Q: What chemical problem does this site pose?

A: The target, a LytR/AlgR family transcriptional regulator from Eubacteriales, presents helices, strands and loops where charged side chains mingle with hydrophobic ones and exposed backbone. A binder has to cover the greasy parts while giving the polar groups partners as good as the water they lose. All structures and outcomes here are computed, and none has been tested experimentally.

Q: The binder is a nanobody, numbered sequentially along its chain, and these are the sequences.

Target: MKLICREGDVNLTKDNFVYAESELHYVSIWVLENDALQKYSLRITLDGLEKQITVSDIWRIHKSFLVNATYVKAIRRYGVNLTTGNILSVSRAKYNAIQQKYTEYNRKICK

Starting nanobody: QVQLQESGGGLVQAGGSLRLSCAASGNIFSVRHRGWYRQAPGKEREFVAAILGSGRTNYADSVKGRFTISRDNAKNTVYLQMNSLKPEDTAVYYCASITRTYWGQGTQVTVSS

Folding the sequences together gives this model.
């Protein structure tokens, strides 16, 4: 899935998309590239990005965050911890639903 | 196609050490970011540690200060050095890609009191 971003073009895959963050006029997309997280910026809404990404299991954990489920290592009351070391806010209203999604996702990817 | 193979598991007394290895073959680039998970009988598989291609590491709280993840890129191998082992560390240890798309078969670690 090719995106044209401020920093250049990026090909999103199920493996390299980590999370997206809504900013004032942009969405920042964090991608594992060149062995590290790289930031790409788009003029899009987070809702619009959420609808377009079909390559992986994407969770809307907060009004400001989309995360690729495959990178989630723990769900805490006030934060989603990623295997990349990032901690992202989770909406209080979404916490229970996200915890259920996490349990179901782990069962699905474990043999 | 990519294959992950764990080795180094075994039986050890509490307070002891073990070093696990995770060798990759095939499409090694797709598994350059790797992690360790573990599963005790009757429990859910849980995250232990991860290492990015850059060498950046991240650990579960329960193992911080006792376990060290490292990599040898020339051998396409990731290691887990486990020190100060406790009976509660007893589990099957799995190597996985950071995306959890690819898994090894697992290696048993048993820590006796």
């Amino acid at each position: 899935m090719k995106l044209i971003c401020r920093e250049g073009d990026v090909n999103l895959t199920k493996d390299n998309f980590v999370y997206a963050e809504s900013e004032l006029h942009y969405v920042s997309i964090w991608v594992l590239e060149n062995d590290a997280l790289q930031k790409y910026s788009l003029r899009i809404t987070l809702d619009g990005l959420e609808k377009q990404i079909t390559v992986s299991d994407i969770w809307r954990i907060h009004k400001s965050f989309l995360v690729n489920a495959t990178y989630v290592k723990a769900i805490r009351r006030y934060g989603v911890n990623l295997t990349t070391g990032n901690i992202l806010s989770v909406s209080r209203a979404k916490y229970n639903a996200i915890q259920q999604k996490y349990t179901e996702y782990n069962r699905k990817i474990c043999k | 196609q990519v294959q992950l193979q764990e080795s180094g598991g075994g039986l050890v007394q509490a307070g002891g050490s073990l070093r696990l290895s995770c060798a990759a073959s095939g499409n090694i680039f797709s598994v350059r970011h790797r992690g360790w998970y573990r599963q005790a009988p009757g429990k859910e598989r849980e995250f232990v540690a991860a290492i990015l291609g850059s060498g950046r590491t991240n650990y579960a709280d329960s193992v911080k200060g006792r376990f060290t993840i490292s990599r040898d890129n020339a051998k396409n191998t990731v290691y887990l050095q486990m020190n100060s082992l406790k009976p509660e560390d007893t589990a099957v240890y799995y190597c996985a890609s950071i995306t959890r798309t690819y898994w090894g078969q697992g290696t048993q670690v048993t820590v006796s009191s």

I'm tempted to drop the first step, S54K with T99F. Would that mean missing a better binder?

A: No, predicted binding falls sharply. In the starting design, S54 in CDR2 hydrogen-bonds to the backbone of target D35, while T99 in CDR3 rests against target D15, T70 and Y71 and bonds to T70 through its backbone. The variant has no reliable pose. Either larger side chain might crowd its site, and the start remains the current lead.

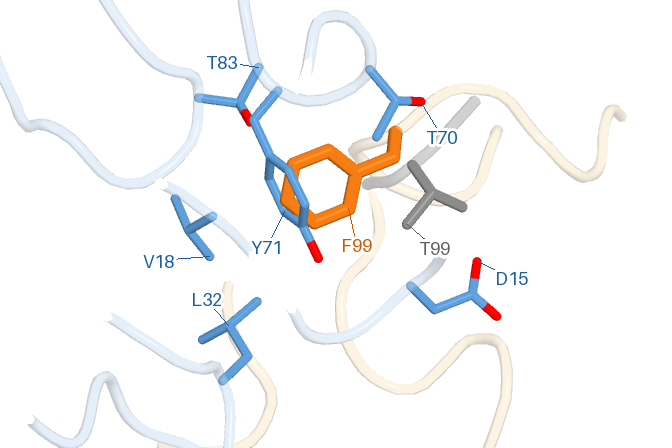
T99F overlaid on the earlier pose near target D15, T70 and Y71, with the old side chain gray, the new one orange and target residues blue. Each close-up shows one of several predicted models, with close polar atoms joined by dashes; the text goes by what most predictions agree on, which may be fewer bonds.

Q: Give me a call on I98Y: keep, cut, or indifferent?

A: Cut; modelled binding is far worse. I98 in CDR3 lies against target Y71 and T83, and with tyrosine the model cannot place the binder confidently. A broad ring with a hydroxyl probably fits poorly where a compact hydrophobic group sat.

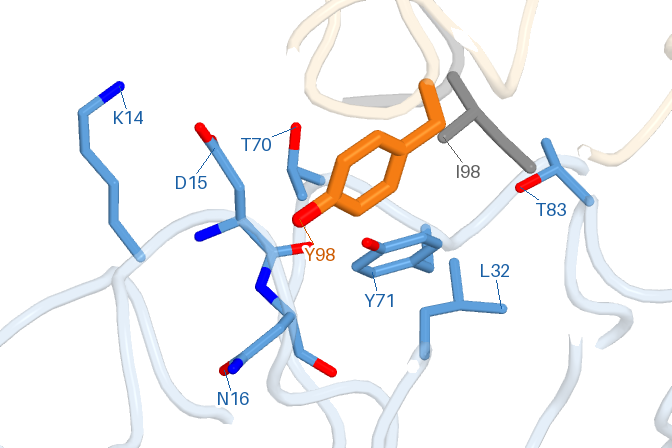
I98Y overlaid on the earlier pose, near target L32, Y71 and T83.

Q: If we introduced G53H and T99E, should we expect the binder to improve?

A: No, expect a steep decline. G53 in CDR2 only grazes target D35, and T99 touches target D15. No dependable pose emerges. Glutamate could repel D15, or histidine could strain the loop, but the two effects can't be separated.

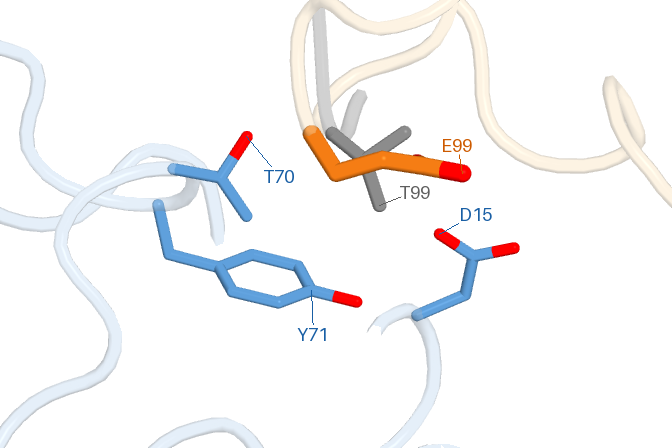
T99E overlaid on the earlier pose, beside target D15, T70 and Y71.

Q: Would L52I with N58E tighten or loosen the grip on the target?

A: Loosen it greatly, by prediction. Both sit in CDR2, where L52 touches target L32 and N58 hydrogen-bonds to target K73 and the T83 backbone. The variant's placement is uncertain. Glutamate cannot donate a hydrogen bond as asparagine does, though the altered branching at binder position 52 may also matter.

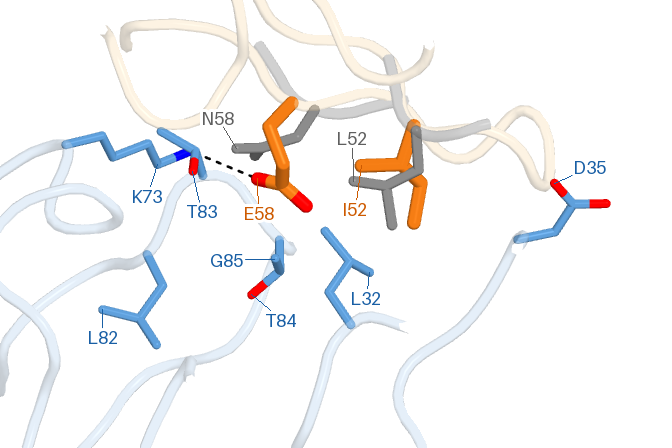
N58E and L52I, with target L32, K73, T83 and G85.

Q: Would dropping R56K mean missing a better binder?

A: Yes, keep it; it is predicted to bind better. R56 in CDR2 merely brushes target T84, whereas lysine hydrogen-bonds to that residue's backbone. The slimmer side chain seems to deliver its charge more effectively, even though binder L52 loses touch with target L32. This becomes the current lead.

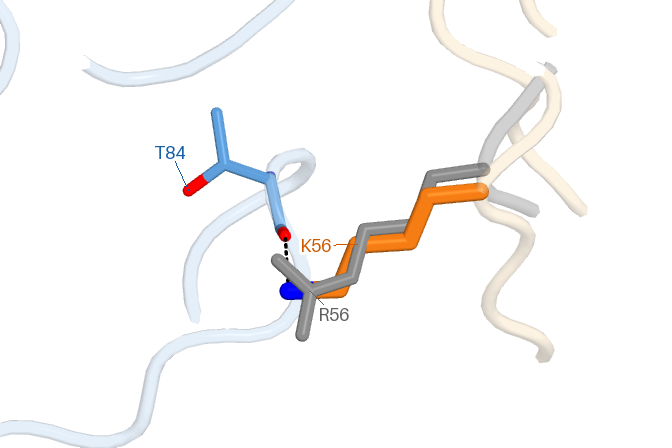
R56K next to target T84.

Q: Keep, cut, or indifferent on R100K?

A: Cut; computed binding worsens. R100 in CDR3 hydrogen-bonds to target N106 and the backbone of A69, T70 and V72. Lysine still touches target T70 and I109 but keeps only the bond to V72. The charge is unchanged, so arginine's wide, flat spread of hydrogen-bond donors is probably what counts.

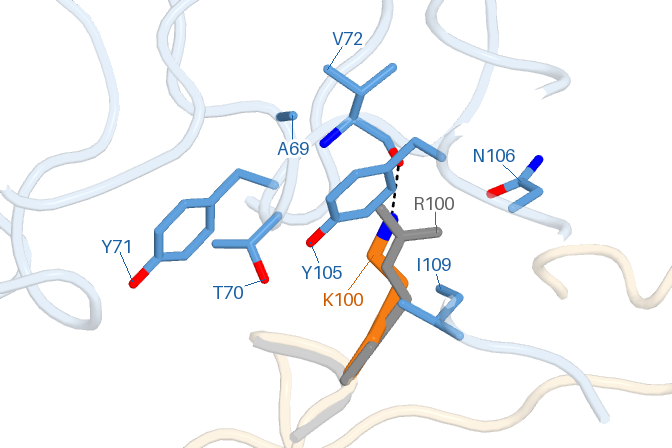
R100K among target A69, T70, V72, N106 and I109.

Q: Should we expect R32Y with N58S to improve the binder?

A: No, expect a large decline. R32 in CDR1 forms a salt bridge with target D35, which neutral tyrosine cannot do, and serine may be too short to reach target K73 and T83 as N58 does. With no trustworthy pose, either explanation remains a guess.

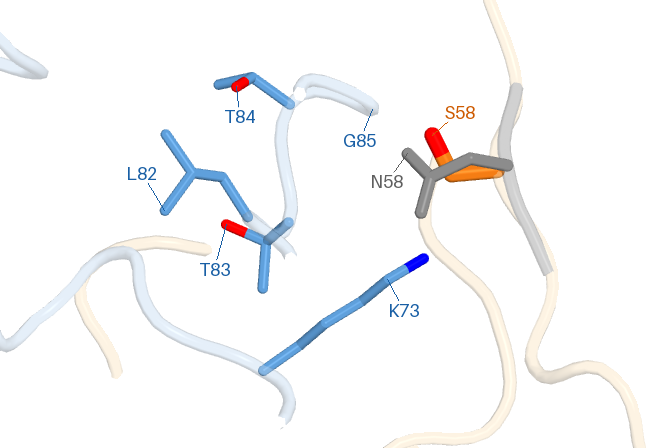
N58S overlaid on the earlier pose, near target K73, T83 and G85.

Q: Would S54K alone tighten or loosen the grip?

A: Loosen it, according to the model. Lysine still touches target D35 and bonds to the backbone of N34, but the backbone-to-backbone bond between binder position 54 and D35 disappears. No salt bridge replaces it, which suggests that loop fit matters more here than an opposite charge nearby.

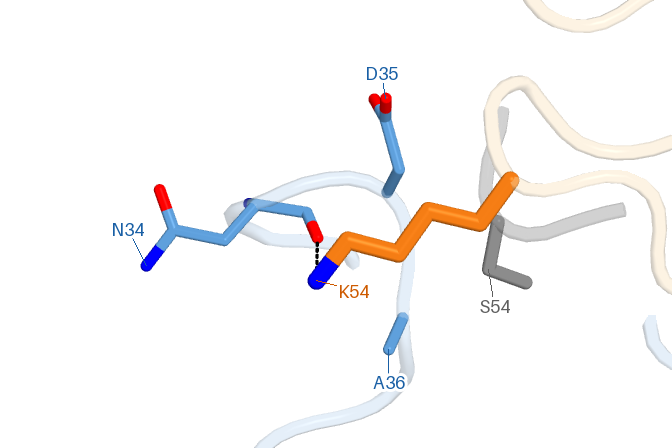
S54K beside target N34, D35 and A36.

Q: I'm tempted to drop F29S with S54N. Would I miss a better binder?

A: Yes, keep the pair; predicted binding improves. Position 29 in CDR1 has no lasting target contact before or after, and N54 preserves serine's backbone bond to target D35. The gains appear elsewhere: binder R32 settles against target D35, H33 bonds to the backbone of target N34, and Y59 makes a backbone bond to target K73. The loops may have shifted subtly, though neither mutation can be credited alone. Both enter the current lead.

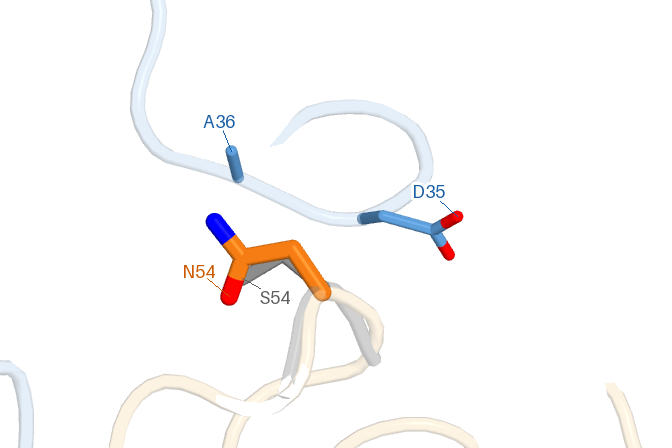
S54N beside target D35 and A36.

Q: What's your call on N58V with T99G?

A: Keep; modelled binding improves. Valine gives up asparagine's hydrogen bonds and lies against target K73, T83, T84 and G85. Glycine sheds threonine's side-chain contacts but retains the backbone bond to target T70. Binder T101 now bonds to target D15, and H33 to the backbone of target E33, while the recent R32 packing and Y59 bond fade. A hydrophobic fit at 58 or extra room at 99 could be responsible, and both carry into the current lead.

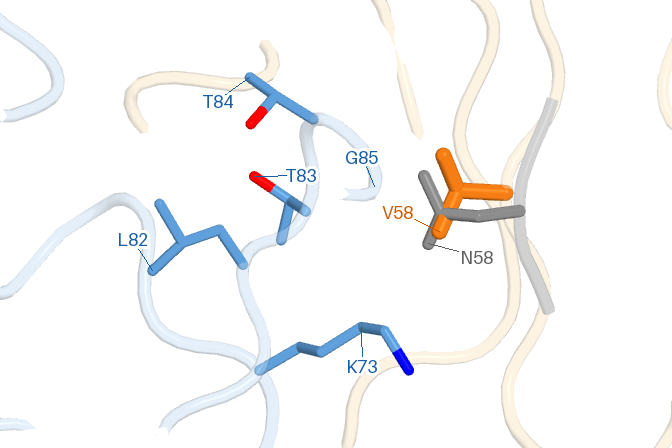
N58V against target K73, T83, T84 and G85.

Q: If we introduced I98K, should we expect an improvement?

A: No, expect much weaker binding. Isoleucine's contact with target Y71 and T83 gives way to a complex the model cannot resolve with confidence. Burying a charge there is probably costly. Together with I98Y, this points to a need for a compact, nonpolar side chain.

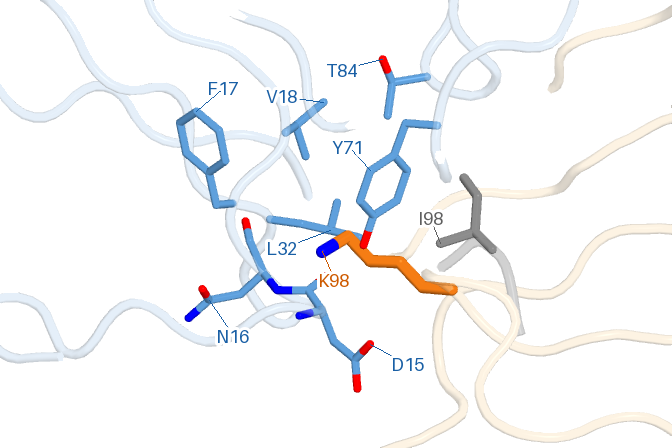
I98K overlaid on the earlier pose, near target D15, L32 and Y71.

Q: Would R32H with H33R tighten or loosen the grip?

A: Loosen it markedly, in the prediction. In the current lead, these CDR1 residues hold the target stretch from L32 to D35, including the salt bridge. After the swap the binder docks differently, with H32 against target K73 and T83, and R33 bonding to the backbone of target A69, T70 and V72. That site otherwise takes binder R100, suggesting it attracts arginine even in a poorer overall arrangement.

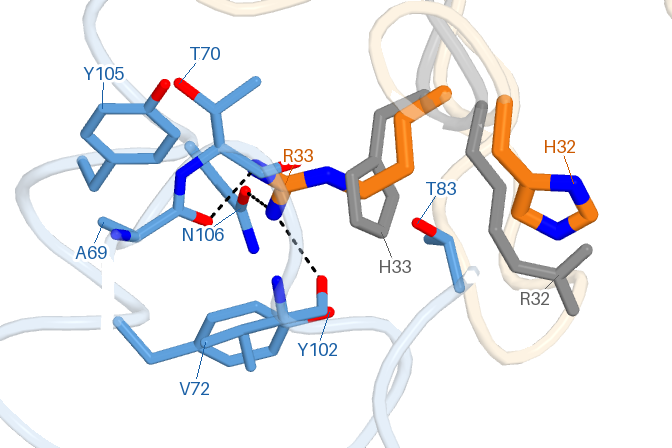
H33R and R32H, with the old binder overlaid on the new pose, near target A69, T70, V72 and T83.

Q: Could I drop K56G with G99T without missing a better binder?

A: Yes, drop it; computed binding declines heavily. Glycine at 56 forfeits the bond to target T84. Threonine at 99 regains its contacts with target D15, T70 and Y71, but the bonds from binder T101 to target D15 and binder H33 to target E33 vanish. That fits the idea that G99 makes room for its neighbors, although the lost lysine may contribute just as much.

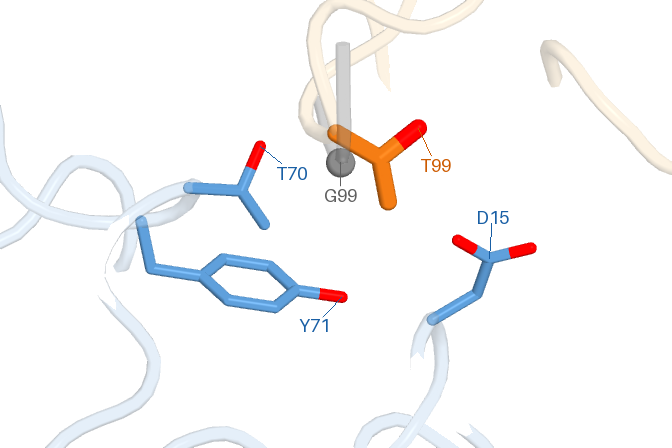
G99T beside target D15, T70 and Y71.

Q: Give me a call on G53V with R100G.

A: Cut; predicted binding is far poorer, and no convincing pose remains. In the current lead, G53 pairs backbone to backbone with target D35, which valine might disturb. Glycine at 100 removes the side chain that bonds to target A69, T70 and N106. Either change could be enough.

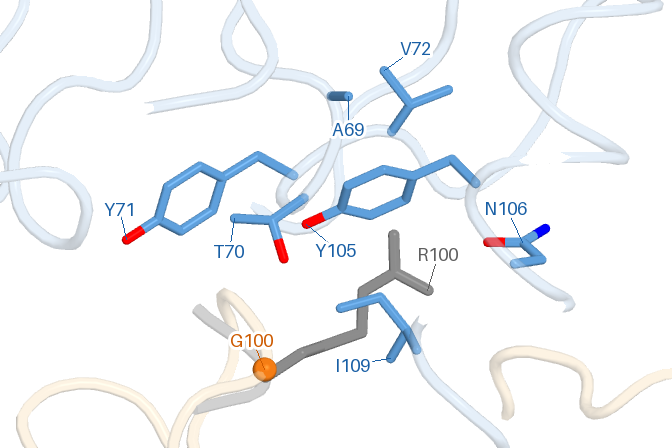
R100G overlaid on the earlier pose, near target A69, T70, N106 and I109.

Q: Should we expect R100L to improve the binder?

A: No, expect a decline. Leucine touches target T70 but loses arginine's hydrogen bonds and its reach to target I109. Binder G99 also loses its bond to target T70, and I98 trades target T83 for L32. Hydrophobic bulk seems a poor substitute in such a polar site.

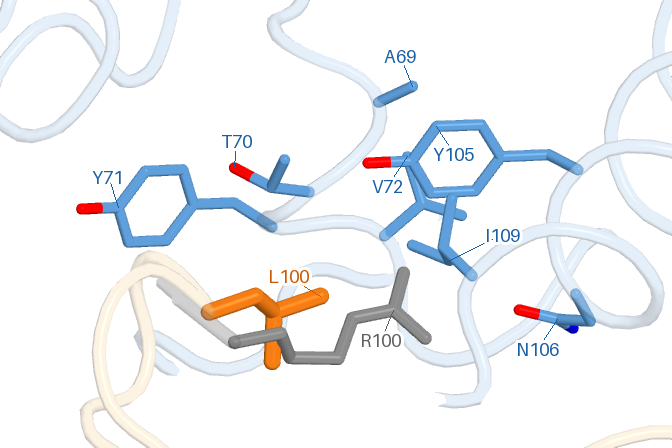
R100L among target A69, T70, N106 and I109.

Q: Would V58I with R100H tighten or loosen the grip?

A: Loosen it considerably, the model says. Isoleucine keeps most of valine's contacts but loses target G85. Histidine bonds to target Y105 and the T70 backbone, missing A69 and N106. The binder's G99 bond to target T70 goes, as does the salt bridge from framework E44 to target R107, despite new framework contacts nearby. The other mutations at 100 make histidine a suspect, but V58I may share the blame.

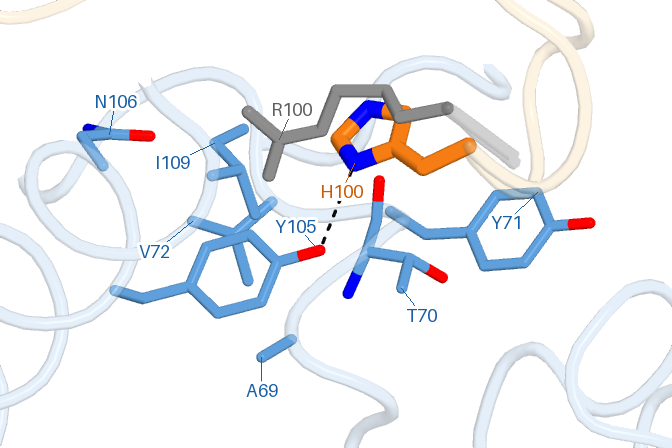
R100H among target A69, T70, Y105 and N106.

Q: Which design comes out best overall?

A: The one carrying F29S, S54N, R56K, N58V and T99G. It has a confidently modelled interface and is predicted to bind far better than the start.

Final nanobody: QVQLQESGGGLVQAGGSLRLSCAASGNISSVRHRGWYRQAPGKEREFVAAILGNGKTVYADSVKGRFTISRDNAKNTVYLQMNSLKPEDTAVYYCASIGRTYWGQGTQVTVSS

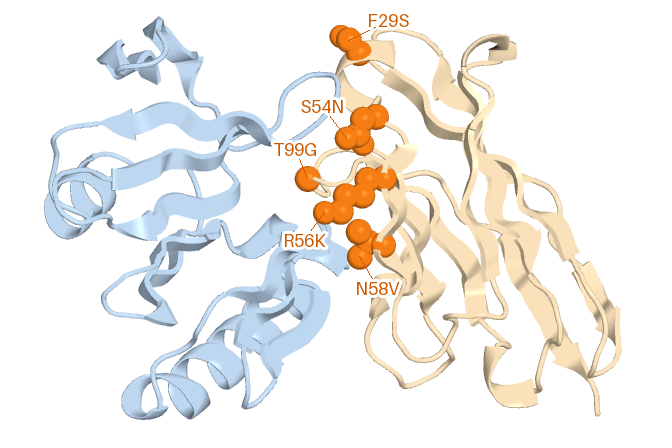
The whole final complex, with the target pale blue, the binder pale orange and side chains that differ from the start as orange spheres.

Q: What does this target want from a binder?

A: In CDR3, the predictions favor arginine at 100, offering hydrogen bonds to target A69, T70 and N106, and a compact hydrophobic residue at 98 against target Y71 and T83. In CDR2, they favor lysine at 56 for the target T84 backbone. Valine at 58 and glycine at 99 are favored as a pair, with binder T101 reaching target D15.

Around target D35, they favor retaining binder R32 and H33, with glycine at 53 and a small polar residue at 54 preserving backbone pairing, though much of that evidence comes from paired mutations. The framework adds salt bridges from E44 to target R107 and D61 to target R76, plus packing by R45 and F47, none probed by mutation.

They disfavor tyrosine or lysine at binder position 98, lysine at 54, swapping the residues at 32 and 33, and every replacement tried for R100, even one that keeps its charge.